User: The target is a gene transfer agent-like protein from Parvularcula.

Target sequence: MTLPAAWSLQVGLRAHLSADLDLATLLGTPSRLYDRVPDDAVFPLLTLGESRISPLDGDVKGMVHDVRINAFSRWGGRKEVRLLTDHLHTALHDRTFPIEGYRVVSSRFVFADLFRRPDGDTYQAVSRYRIVTSVA

Starting antibody Fv, numbered sequentially along each chain: VH: QVQLVQSGAEVKKPGASVKVSCKASGYTFTDYAMNWVRQAPGQGLEWMGNILRLLGITNYNEKFKNRVTMTRDTSTSTVYMELSSLRSEDTAVYYCARHEYLSLSYWGQGTLVTVSS VL: DIVMTQSPDSLAVSLGERATINCKSSQSLVDPKHGYLYLTWYQQKPGQPPKLLIYWGTFRFSGVPDRFSGSGSGTDFTLTISSLQAEDVAVYYCQNQQLFQATFGGGTKVEIK

This is the structural model for those sequences.
Amino acid sequence: MTLPAAWSLQVGLRAHLSADLDLATLLGTPSRLYDRVPDDAVFPLLTLGESRISPLDGDVKGMVHDVRINAFSRWGGRKEVRLLTDHLHTALHDRTFPIEGYRVVSSRFVFADLFRRPDGDTYQAVSRYRIVTSVA
Amino acid sequence: QVQLVQSGAEVKKPGASVKVSCKASGYTFTDYAMNWVRQAPGQGLEWMGNILRLLGITNYNEKFKNRVTMTRDTSTSTVYMELSSLRSEDTAVYYCARHEYLSLSYWGQGTLVTVSS
Amino acid sequence: DIVMTQSPDSLAVSLGERATINCKSSQSLVDPKHGYLYLTWYQQKPGQPPKLLIYWGTFRFSGVPDRFSGSGSGTDFTLTISSLQAEDVAVYYCQNQQLFQATFGGGTKVEIK
Repeated sequence: MTLPAAWSLQVGLRAHLSADLDLATLLGTPSRLYDRVPDDAVFPLLTLGESRISPLDGDVKGMVHDVRINAFSRWGGRKEVRLLTDHLHTALHDRTFPIEGYRVVSSRFVFADLFRRPDGDTYQAVSRYRIVTSVA
Repeated sequence: QVQLVQSGAEVKKPGASVKVSCKASGYTFTDYAMNWVRQAPGQGLEWMGNILRLLGITNYNEKFKNRVTMTRDTSTSTVYMELSSLRSEDTAVYYCARHEYLSLSYWGQGTLVTVSS
Repeated sequence: DIVMTQSPDSLAVSLGERATINCKSSQSLVDPKHGYLYLTWYQQKPGQPPKLLIYWGTFRFSGVPDRFSGSGSGTDFTLTISSLQAEDVAVYYCQNQQLFQATFGGGTKVEIK
């Protein structure tokens, strides 16, 4: 069973990130923001990874979303993937954005891991955000 | 409250330059891109360009690319727009506006620039 | 480049009646991944800067009265004022923001009949 707040957040988060002009300098138009890395991917790109959703401590109307966002780059070093991580941070940390039927109460950066992938050519950052929603 | 306060009206001769300032308050300056839009008397709105939030990358409307420069001072939360080689058709009200939601959420009060001989 | 065409150029509506303003884009403004519309509406009263009304096609900005609503699909968009008030006399602009370019419609002047 998919919770309505989880879907609304996914759609709104995608719209919010796709509308960010600073991210667009790297992700292009239309934005290279996907659910998974496409077969003939152009880099750099972002993916919206798996999310974990739980009730806000005793509030059945409030939800906590643990959101994973991946950045992938083939720039030849860590600079571009770090820059993507920095742009994500300024777009999401302590920011709210509109979603259908619900309200983003808070959005907090948790951590990011930056590493070189086994193929030797791709750098990845995995960023984690804790987003709290309530009924609108 | 979000507030954008622009510098005062200017009267210029053809061939001169003008530099308009826009001071932001009530929000974290580097969290939002800033745009410049102008409106000639009795006319519609014309986008001139923007300066982006984190790295200050500028993007200019091709029409103005060779005559416009947008800069900012993050320590004073101020954006500047300079237009050179002024002509009579550059007479307009110039607005700064904060980017949000692929829209312009808050606007300055406008700066009238009059170019006359 | 995207061209934004508004109609009508002017509109006279009786107090309390519905006003309908149209905007057409030369290209689809729908993002296929999230379905939101990259279409914005502004209100501008004489001697004032524009004021944001509707963003992403249908979302009212903070402080905008419920009588204002946006709708549309693909290339055809509508701003509706459900019950015109005296303070709604203004010029209304639609707008699309591409990544590095913004385009405004020509404006629609709304007056009381």

Advisor: Every structure and outcome here is computed, not measured, with each effect drawn from a comparison of predicted interfaces.

User: What happens in the first round, with H:Leu52Phe/H:Tyr101Phe in the heavy chain?

Advisor: Predicted affinity is much lower, so the starting design remains the incumbent. In that design, H:Leu52 in CDR-H2 rests against target Leu21 and Asp22, while H:Tyr101 in CDR-H3 lies on target Pro98. The variant has no reliable placement on the target. A rigid ring may fit poorly at position 52, but the two substitutions cannot be judged separately.

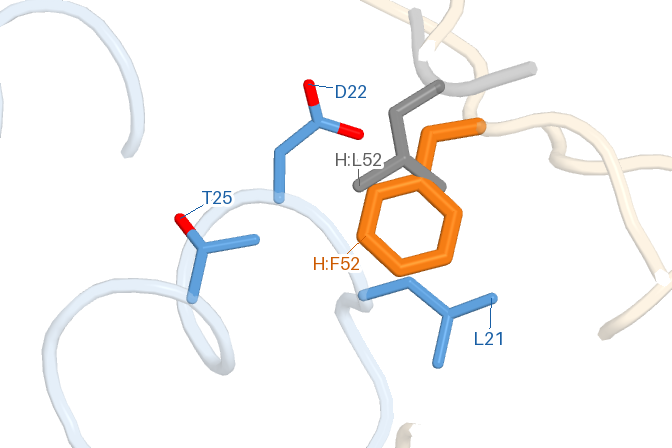
H:Leu52Phe, with the old side chain in gray, the new one in orange, and target Leu21, Asp22 and Thr25 in blue. These views use one predicted model apiece and draw its polar contacts as dashes; the discussion ignores those that don't recur across predictions.

User: What about H:Leu52Asp/L:Phe59Glu, which also involves the light chain?

Advisor: This pair also gives much lower predicted affinity. No trustworthy pose emerges, so only the old contacts offer clues. Aspartate would put a negative charge beside target Asp22, and glutamate would replace the CDR-L2 ring that covers target Pro98. Either could be costly, since charged groups give up water reluctantly.

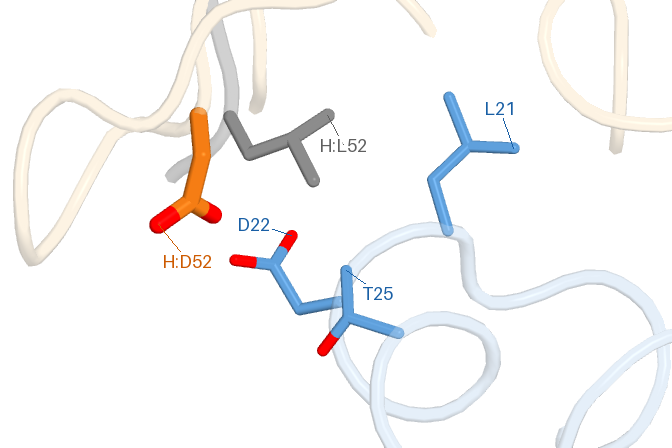
H:Leu52Asp laid onto the incumbent's pose, beside target Leu21, Asp22 and Thr25.

User: How does H:Arg53Gly/H:Leu102Gly fare?

Advisor: Predicted affinity falls far below the incumbent's. H:Arg53 in CDR-H2 forms salt bridges with target Asp20 and Asp22, and hydrogen bonds to target Thr90 and the His87 backbone. Glycine keeps none of this, and neighboring H:Leu54 loses its backbone hydrogen bond to Asp22. In CDR-H3, H:Gly102 only grazes target Ala19, where leucine sits snugly. New contacts elsewhere do not compensate, and the missing arginine is the likelier cause.

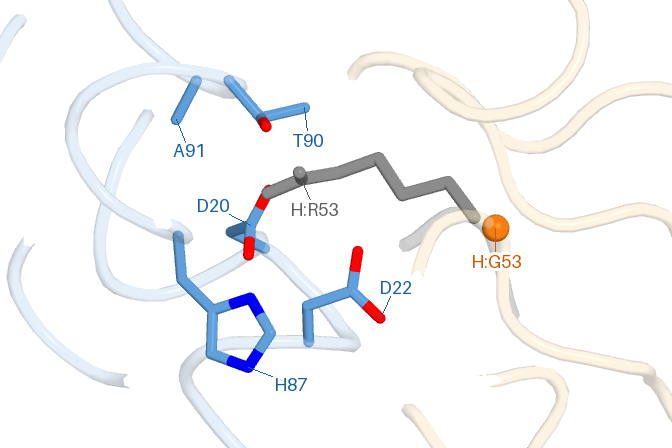
H:Arg53Gly with target Asp20, Asp22, His87 and Thr90.

User: And H:Leu52Met/L:Asp31His?

Advisor: The variant has lower predicted affinity. H:Met52 keeps leucine's contacts and also reaches target Thr25, while L:His31 in CDR-L1 brushes target Ser18 from a previously unengaged position. However, H:Arg53 loses its backbone hydrogen bond to target Asp22 and its bond to Thr90. The longer methionine may nudge CDR-H2 out of place, though the histidine could contribute.

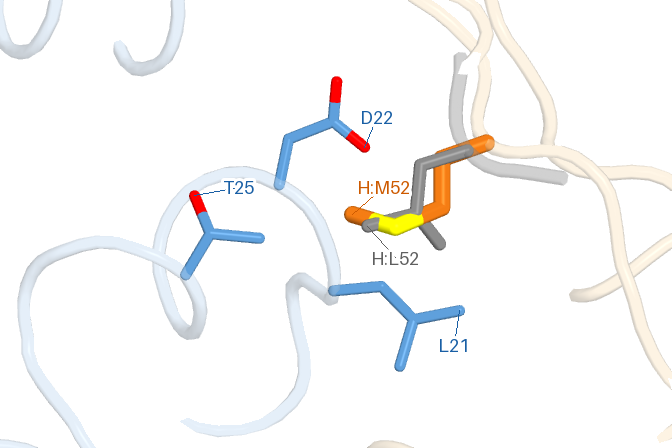
H:Leu52Met next to target Leu21, Asp22 and Thr25.

User: What does H:Leu54Val/L:Asp31Phe do?

Advisor: It leaves predicted affinity about the same and is not carried forward. H:Val54 preserves the backbone hydrogen bond to target Asp22 and the contact with His87, trading packing against Asp86 for Asp22 and Thr90. L:Phe31 settles against target Arg14, Ala15 and Ser18, where aspartate has no steady partner. Covering more surface brings no evident net benefit here.

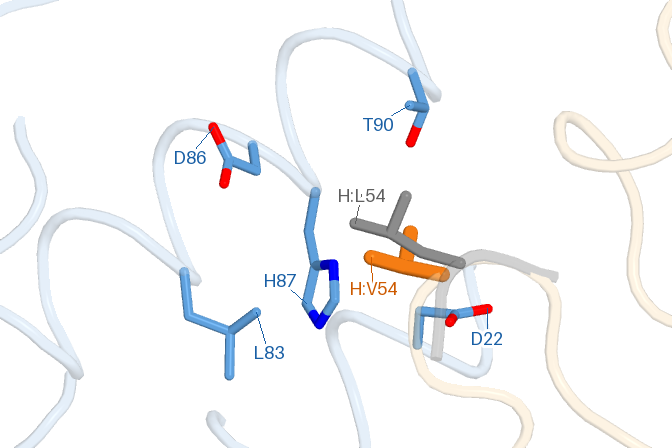
H:Leu54Val among target Asp22, Asp86, His87 and Thr90.

User: What comes of L:Tyr36Ile/L:Phe59Asn?

Advisor: Predicted affinity is essentially unchanged, and the incumbent stays. In CDR-L1, the smaller L:Ile36 still meets target Ala15 but no longer reaches Val11, and L:Asn59 gives up the contact with target Pro98. Meanwhile H:Leu102 picks up target Leu21 and L:Trp56 picks up target Ala19. Either both rings are dispensable or these adjustments offset their removal.

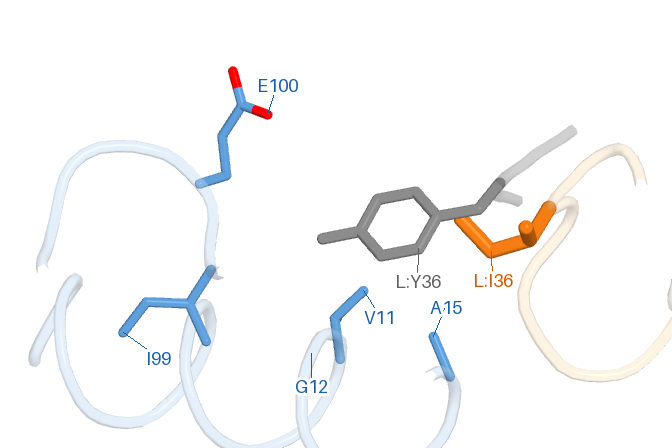
L:Tyr36Ile with target Val11, Gly12 and Ala15.

User: How does the combination H:Leu52Asp/H:Tyr101Phe turn out?

Advisor: Its predicted affinity is far lower. The complex is too uncertain for new contacts to be read. Phenylalanine removes only a hydroxyl from the ring on target Pro98, whereas aspartate replaces a nonpolar contact with target Leu21 and Asp22 by a charge. That makes position 52 the stronger suspect, although neither substitution appears alone.

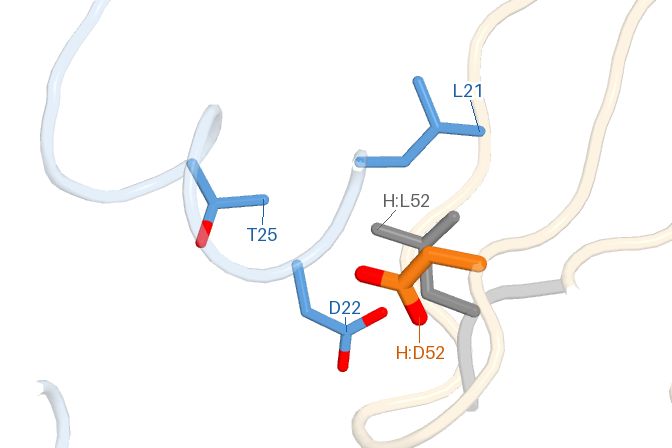
H:Leu52Asp near target Leu21, Asp22 and Thr25.

User: And the round with H:Tyr101Arg/L:Leu99Ile?

Advisor: There is no appreciable change in predicted affinity, so neither is kept. H:Arg101 lies against target Pro98 as tyrosine does, plausibly using the hydrocarbon part of its side chain. In CDR-L3, L:Ile99 retains leucine's contacts with target Leu21 and Ala24 but misses Thr29. Most of the packing survives, which may explain the tolerance.

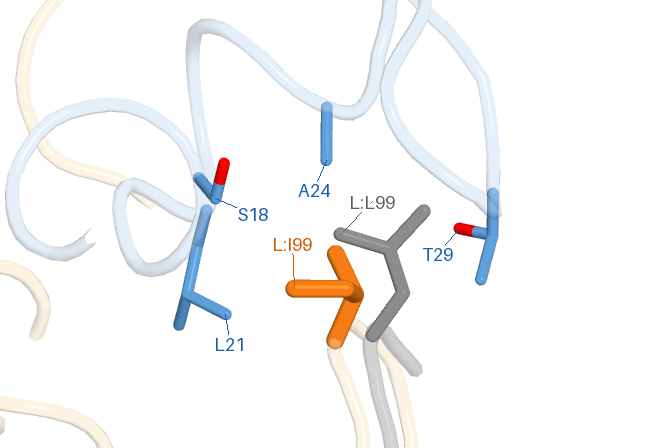
L:Leu99Ile beside target Leu21, Ala24 and Thr29.

User: What is the effect of H:Leu102Gly/L:Lys33Glu?

Advisor: Predicted affinity holds roughly level, and the incumbent stands. L:Lys33 in CDR-L1 hydrogen bonds to the target backbone at Ser31 and Leu33 but sits near the target's positive Arg14. Glutamate loses those bonds and approaches target Asp35, exchanging one like-charge pairing for another. H:Gly102 again scarcely reaches target Ala19. Its tolerance here suggests that H:Arg53Gly drives the loss in the third round.

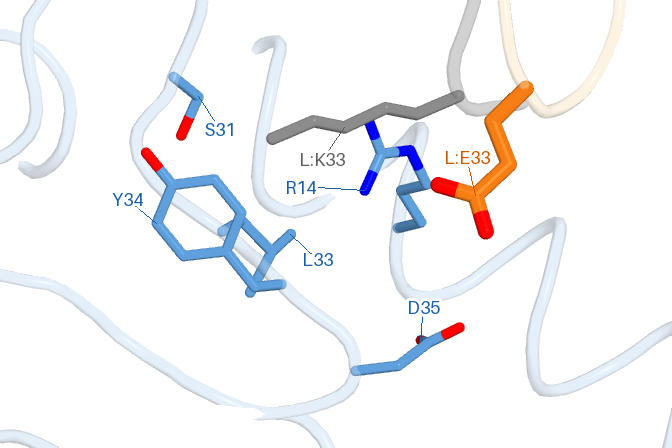
L:Lys33Glu with target Arg14, Ser31, Leu33 and Asp35.

User: What about H:His99Asp/H:Tyr101Asp?

Advisor: Predicted affinity is higher, and this variant becomes the incumbent. In CDR-H3, H:Asp99 touches target Leu21 as histidine does, while H:Asp101 leaves target Pro98 and hydrogen bonds to His16. A short carboxylate is a natural acceptor for a histidine ring's NH. H:Leu102 also gains target Leu21, and L:Lys33 no longer sits close to target Arg14, although H:Arg53 loses its bond to Thr90. The His16 bond is an appealing explanation, but the credit belongs to the pair.

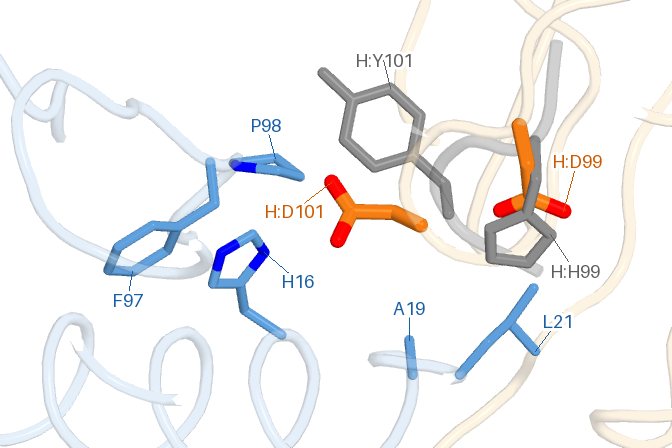
H:His99Asp/H:Tyr101Asp with target His16, Ala19, Leu21 and Pro98.

User: From that incumbent, how does H:Asp101Tyr/L:Phe100Gln do?

Advisor: It comes out much lower in predicted affinity. The restored tyrosine returns to target Pro98 at the expense of the His16 bond. In CDR-L3, L:Phe100 leans on target Ala24 and Thr25, whereas glutamine finds no lasting contact. L:Tyr38 also loses a hydrogen bond to the backbone of target Ala15. Both substitutions remove interactions, so either may be responsible.

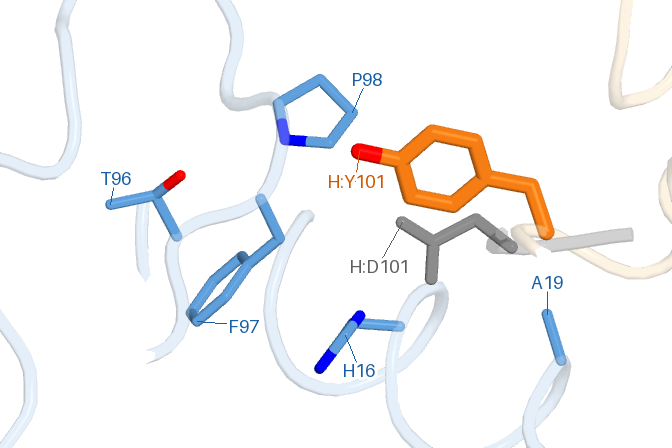
H:Asp101Tyr near target His16, Ala19 and Pro98.

User: And H:Asp31Trp/H:Asp101Thr?

Advisor: Again predicted affinity is far lower. H:Asp31 in CDR-H1 touches target Thr90 and makes a backbone hydrogen bond to Arg95, but the bulky tryptophan merely rests against Arg95. H:Thr101 only skims target His16 and Ala19, and the L:Tyr38 bond disappears again. Both replacements of H:Asp101 accompany large losses, which supports a role for its His16 bond without isolating it.

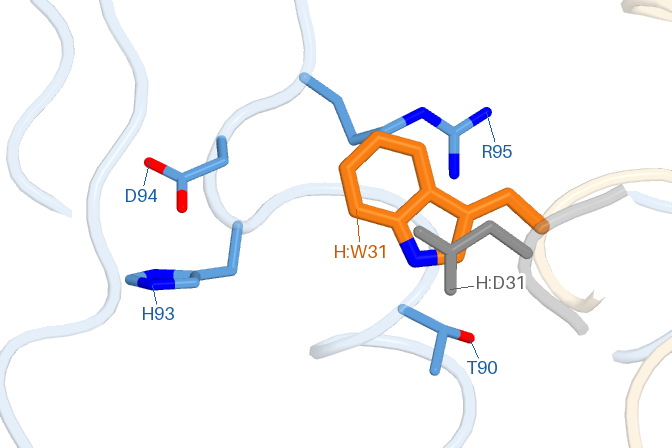
H:Asp31Trp beside target Thr90, His93, Asp94 and Arg95.

User: What happens with H:Leu104Phe/L:Phe100Tyr?

Advisor: The pair gives higher predicted affinity, and both substitutions join the incumbent. L:Tyr100 exchanges packing against target Ala24 and Thr25 for contact with Leu21 and hydrogen bonds to the Leu21 and Thr25 backbone. Its hydroxyl can engage main-chain groups as phenylalanine cannot. H:Arg53 also recovers its bond to target Thr90. Position 104 in CDR-H3 has no steady target contact with either side chain, so any contribution from it is presumably indirect.

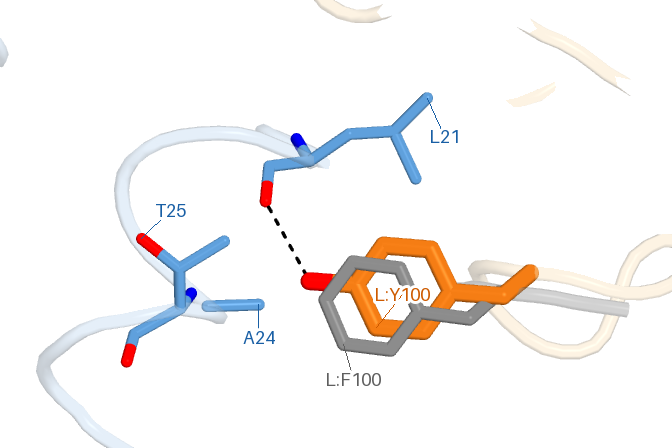
L:Phe100Tyr with target Leu21, Ala24 and Thr25.

User: How does L:His34Thr/L:Tyr100Phe compare with that design?

Advisor: Predicted affinity is lower. L:Thr34 in CDR-L1 nestles against target Val11, Arg14 and Ala15, where histidine only brushes Arg14 and Ser18. However, L:Lys33 comes close to the like-charged Arg14 again, and L:Tyr38 loses its hold on target Ala15 and Ala19. L:Phe100 keeps nonpolar contact but forfeits tyrosine's hydrogen bonds. The cost could come from the altered CDR-L1 contacts, the missing hydroxyl or both.

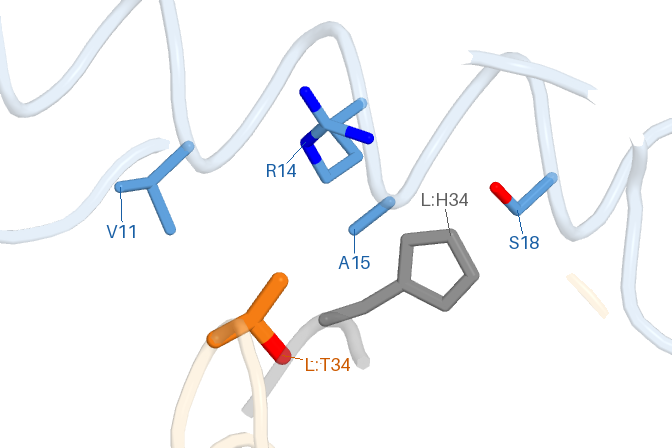
L:His34Thr among target Val11, Arg14, Ala15 and Ser18.

User: What does H:Leu52Arg/L:Phe59Ile do?

Advisor: It makes predicted affinity much lower. H:Arg52 gains a salt bridge to target Asp22 and hydrogen bonds to Thr25 and the Leu21 backbone. Yet H:Arg53 and H:Leu54 lose their backbone bonds to Asp22, and L:Tyr100 loses its bond to Leu21, so arginine seems to displace its neighbors' interactions. L:Ile59 keeps target Pro98 but drops Ile99 and Glu100, which may add to the cost.

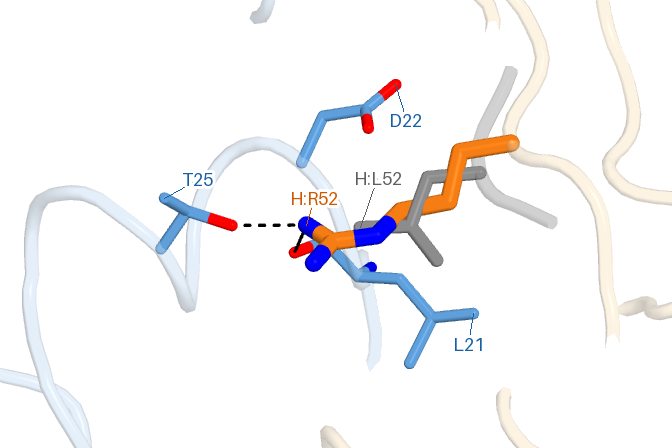
H:Leu52Arg with target Leu21, Asp22 and Thr25.

User: What about H:Asp31Gly/L:Tyr100Phe?

Advisor: Predicted affinity stays about where it is, and the incumbent is retained. H:Gly31 keeps the backbone hydrogen bond to target Arg95, a bond that needs no binder side chain. L:Phe100 again loses tyrosine's bonds while lying against target Leu21, Ala24 and Thr25. Unless glycine compensates, the hydroxyl matters less than its contacts suggest. That points toward L:His34Thr in the loss two rounds back and leaves room for H:Leu104Phe in the earlier gain.

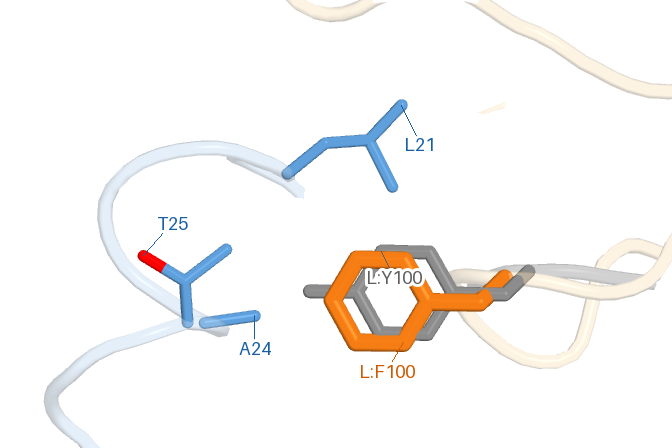
L:Tyr100Phe beside target Leu21, Ala24 and Thr25.

User: And H:Leu52Trp/L:Tyr36Met?

Advisor: Predicted affinity is far lower, with no dependable pose. Tryptophan may be too large for leucine's place against target Leu21 and Asp22. Methionine replaces the ring on target Val11 and Ala15, but the earlier tolerance of L:Ile36 makes position 52 the likelier cause.

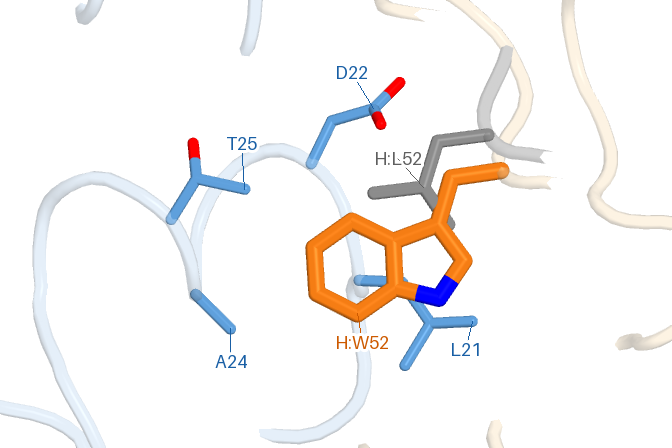
H:Leu52Trp near target Leu21, Asp22, Ala24 and Thr25.

User: Which design is best overall, and what does this target want from a binder?

Advisor: The best carries H:His99Asp/H:Tyr101Asp/H:Leu104Phe/L:Phe100Tyr, with a confidently modelled interface and much higher predicted affinity than the start.

Its sequence is: VH: QVQLVQSGAEVKKPGASVKVSCKASGYTFTDYAMNWVRQAPGQGLEWMGNILRLLGITNYNEKFKNRVTMTRDTSTSTVYMELSSLRSEDTAVYYCARDEDLSFSYWGQGTLVTVSS VL: DIVMTQSPDSLAVSLGERATINCKSSQSLVDPKHGYLYLTWYQQKPGQPPKLLIYWGTFRFSGVPDRFSGSGSGTDFTLTISSLQAEDVAVYYCQNQQLYQATFGGGTKVEIK

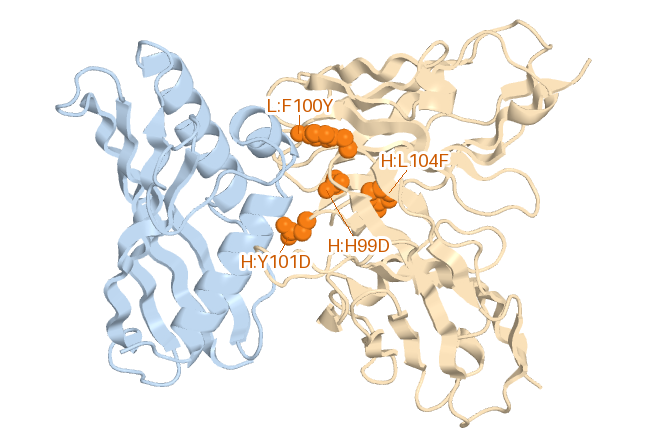
The whole final complex, with the target pale blue, the binder pale orange and the side chains that differ from the start as orange spheres.

The predictions favor a medium-sized aliphatic side chain at H:Leu52 against target Leu21 and Asp22, and a positive H:Arg53 facing target Asp20 and Asp22. They favor the H:Asp99 and H:Asp101 pair, with the latter bonding to target His16. L:Tyr100 and H:Phe104 are favored together, though a ring near target Leu21 and Thr25 may matter more than its hydroxyl. L:Trp56 covers target Ala15, His16 and Pro98 but is never varied.

The changes to avoid, each seen only alongside another substitution, are replacing H:Leu52, especially with an aromatic or charged residue, stripping H:Arg53, and giving up H:Asp101. In these predictions, new contacts are a poor trade when they cost CDR-H2 its backbone hydrogen bonds to target Asp22.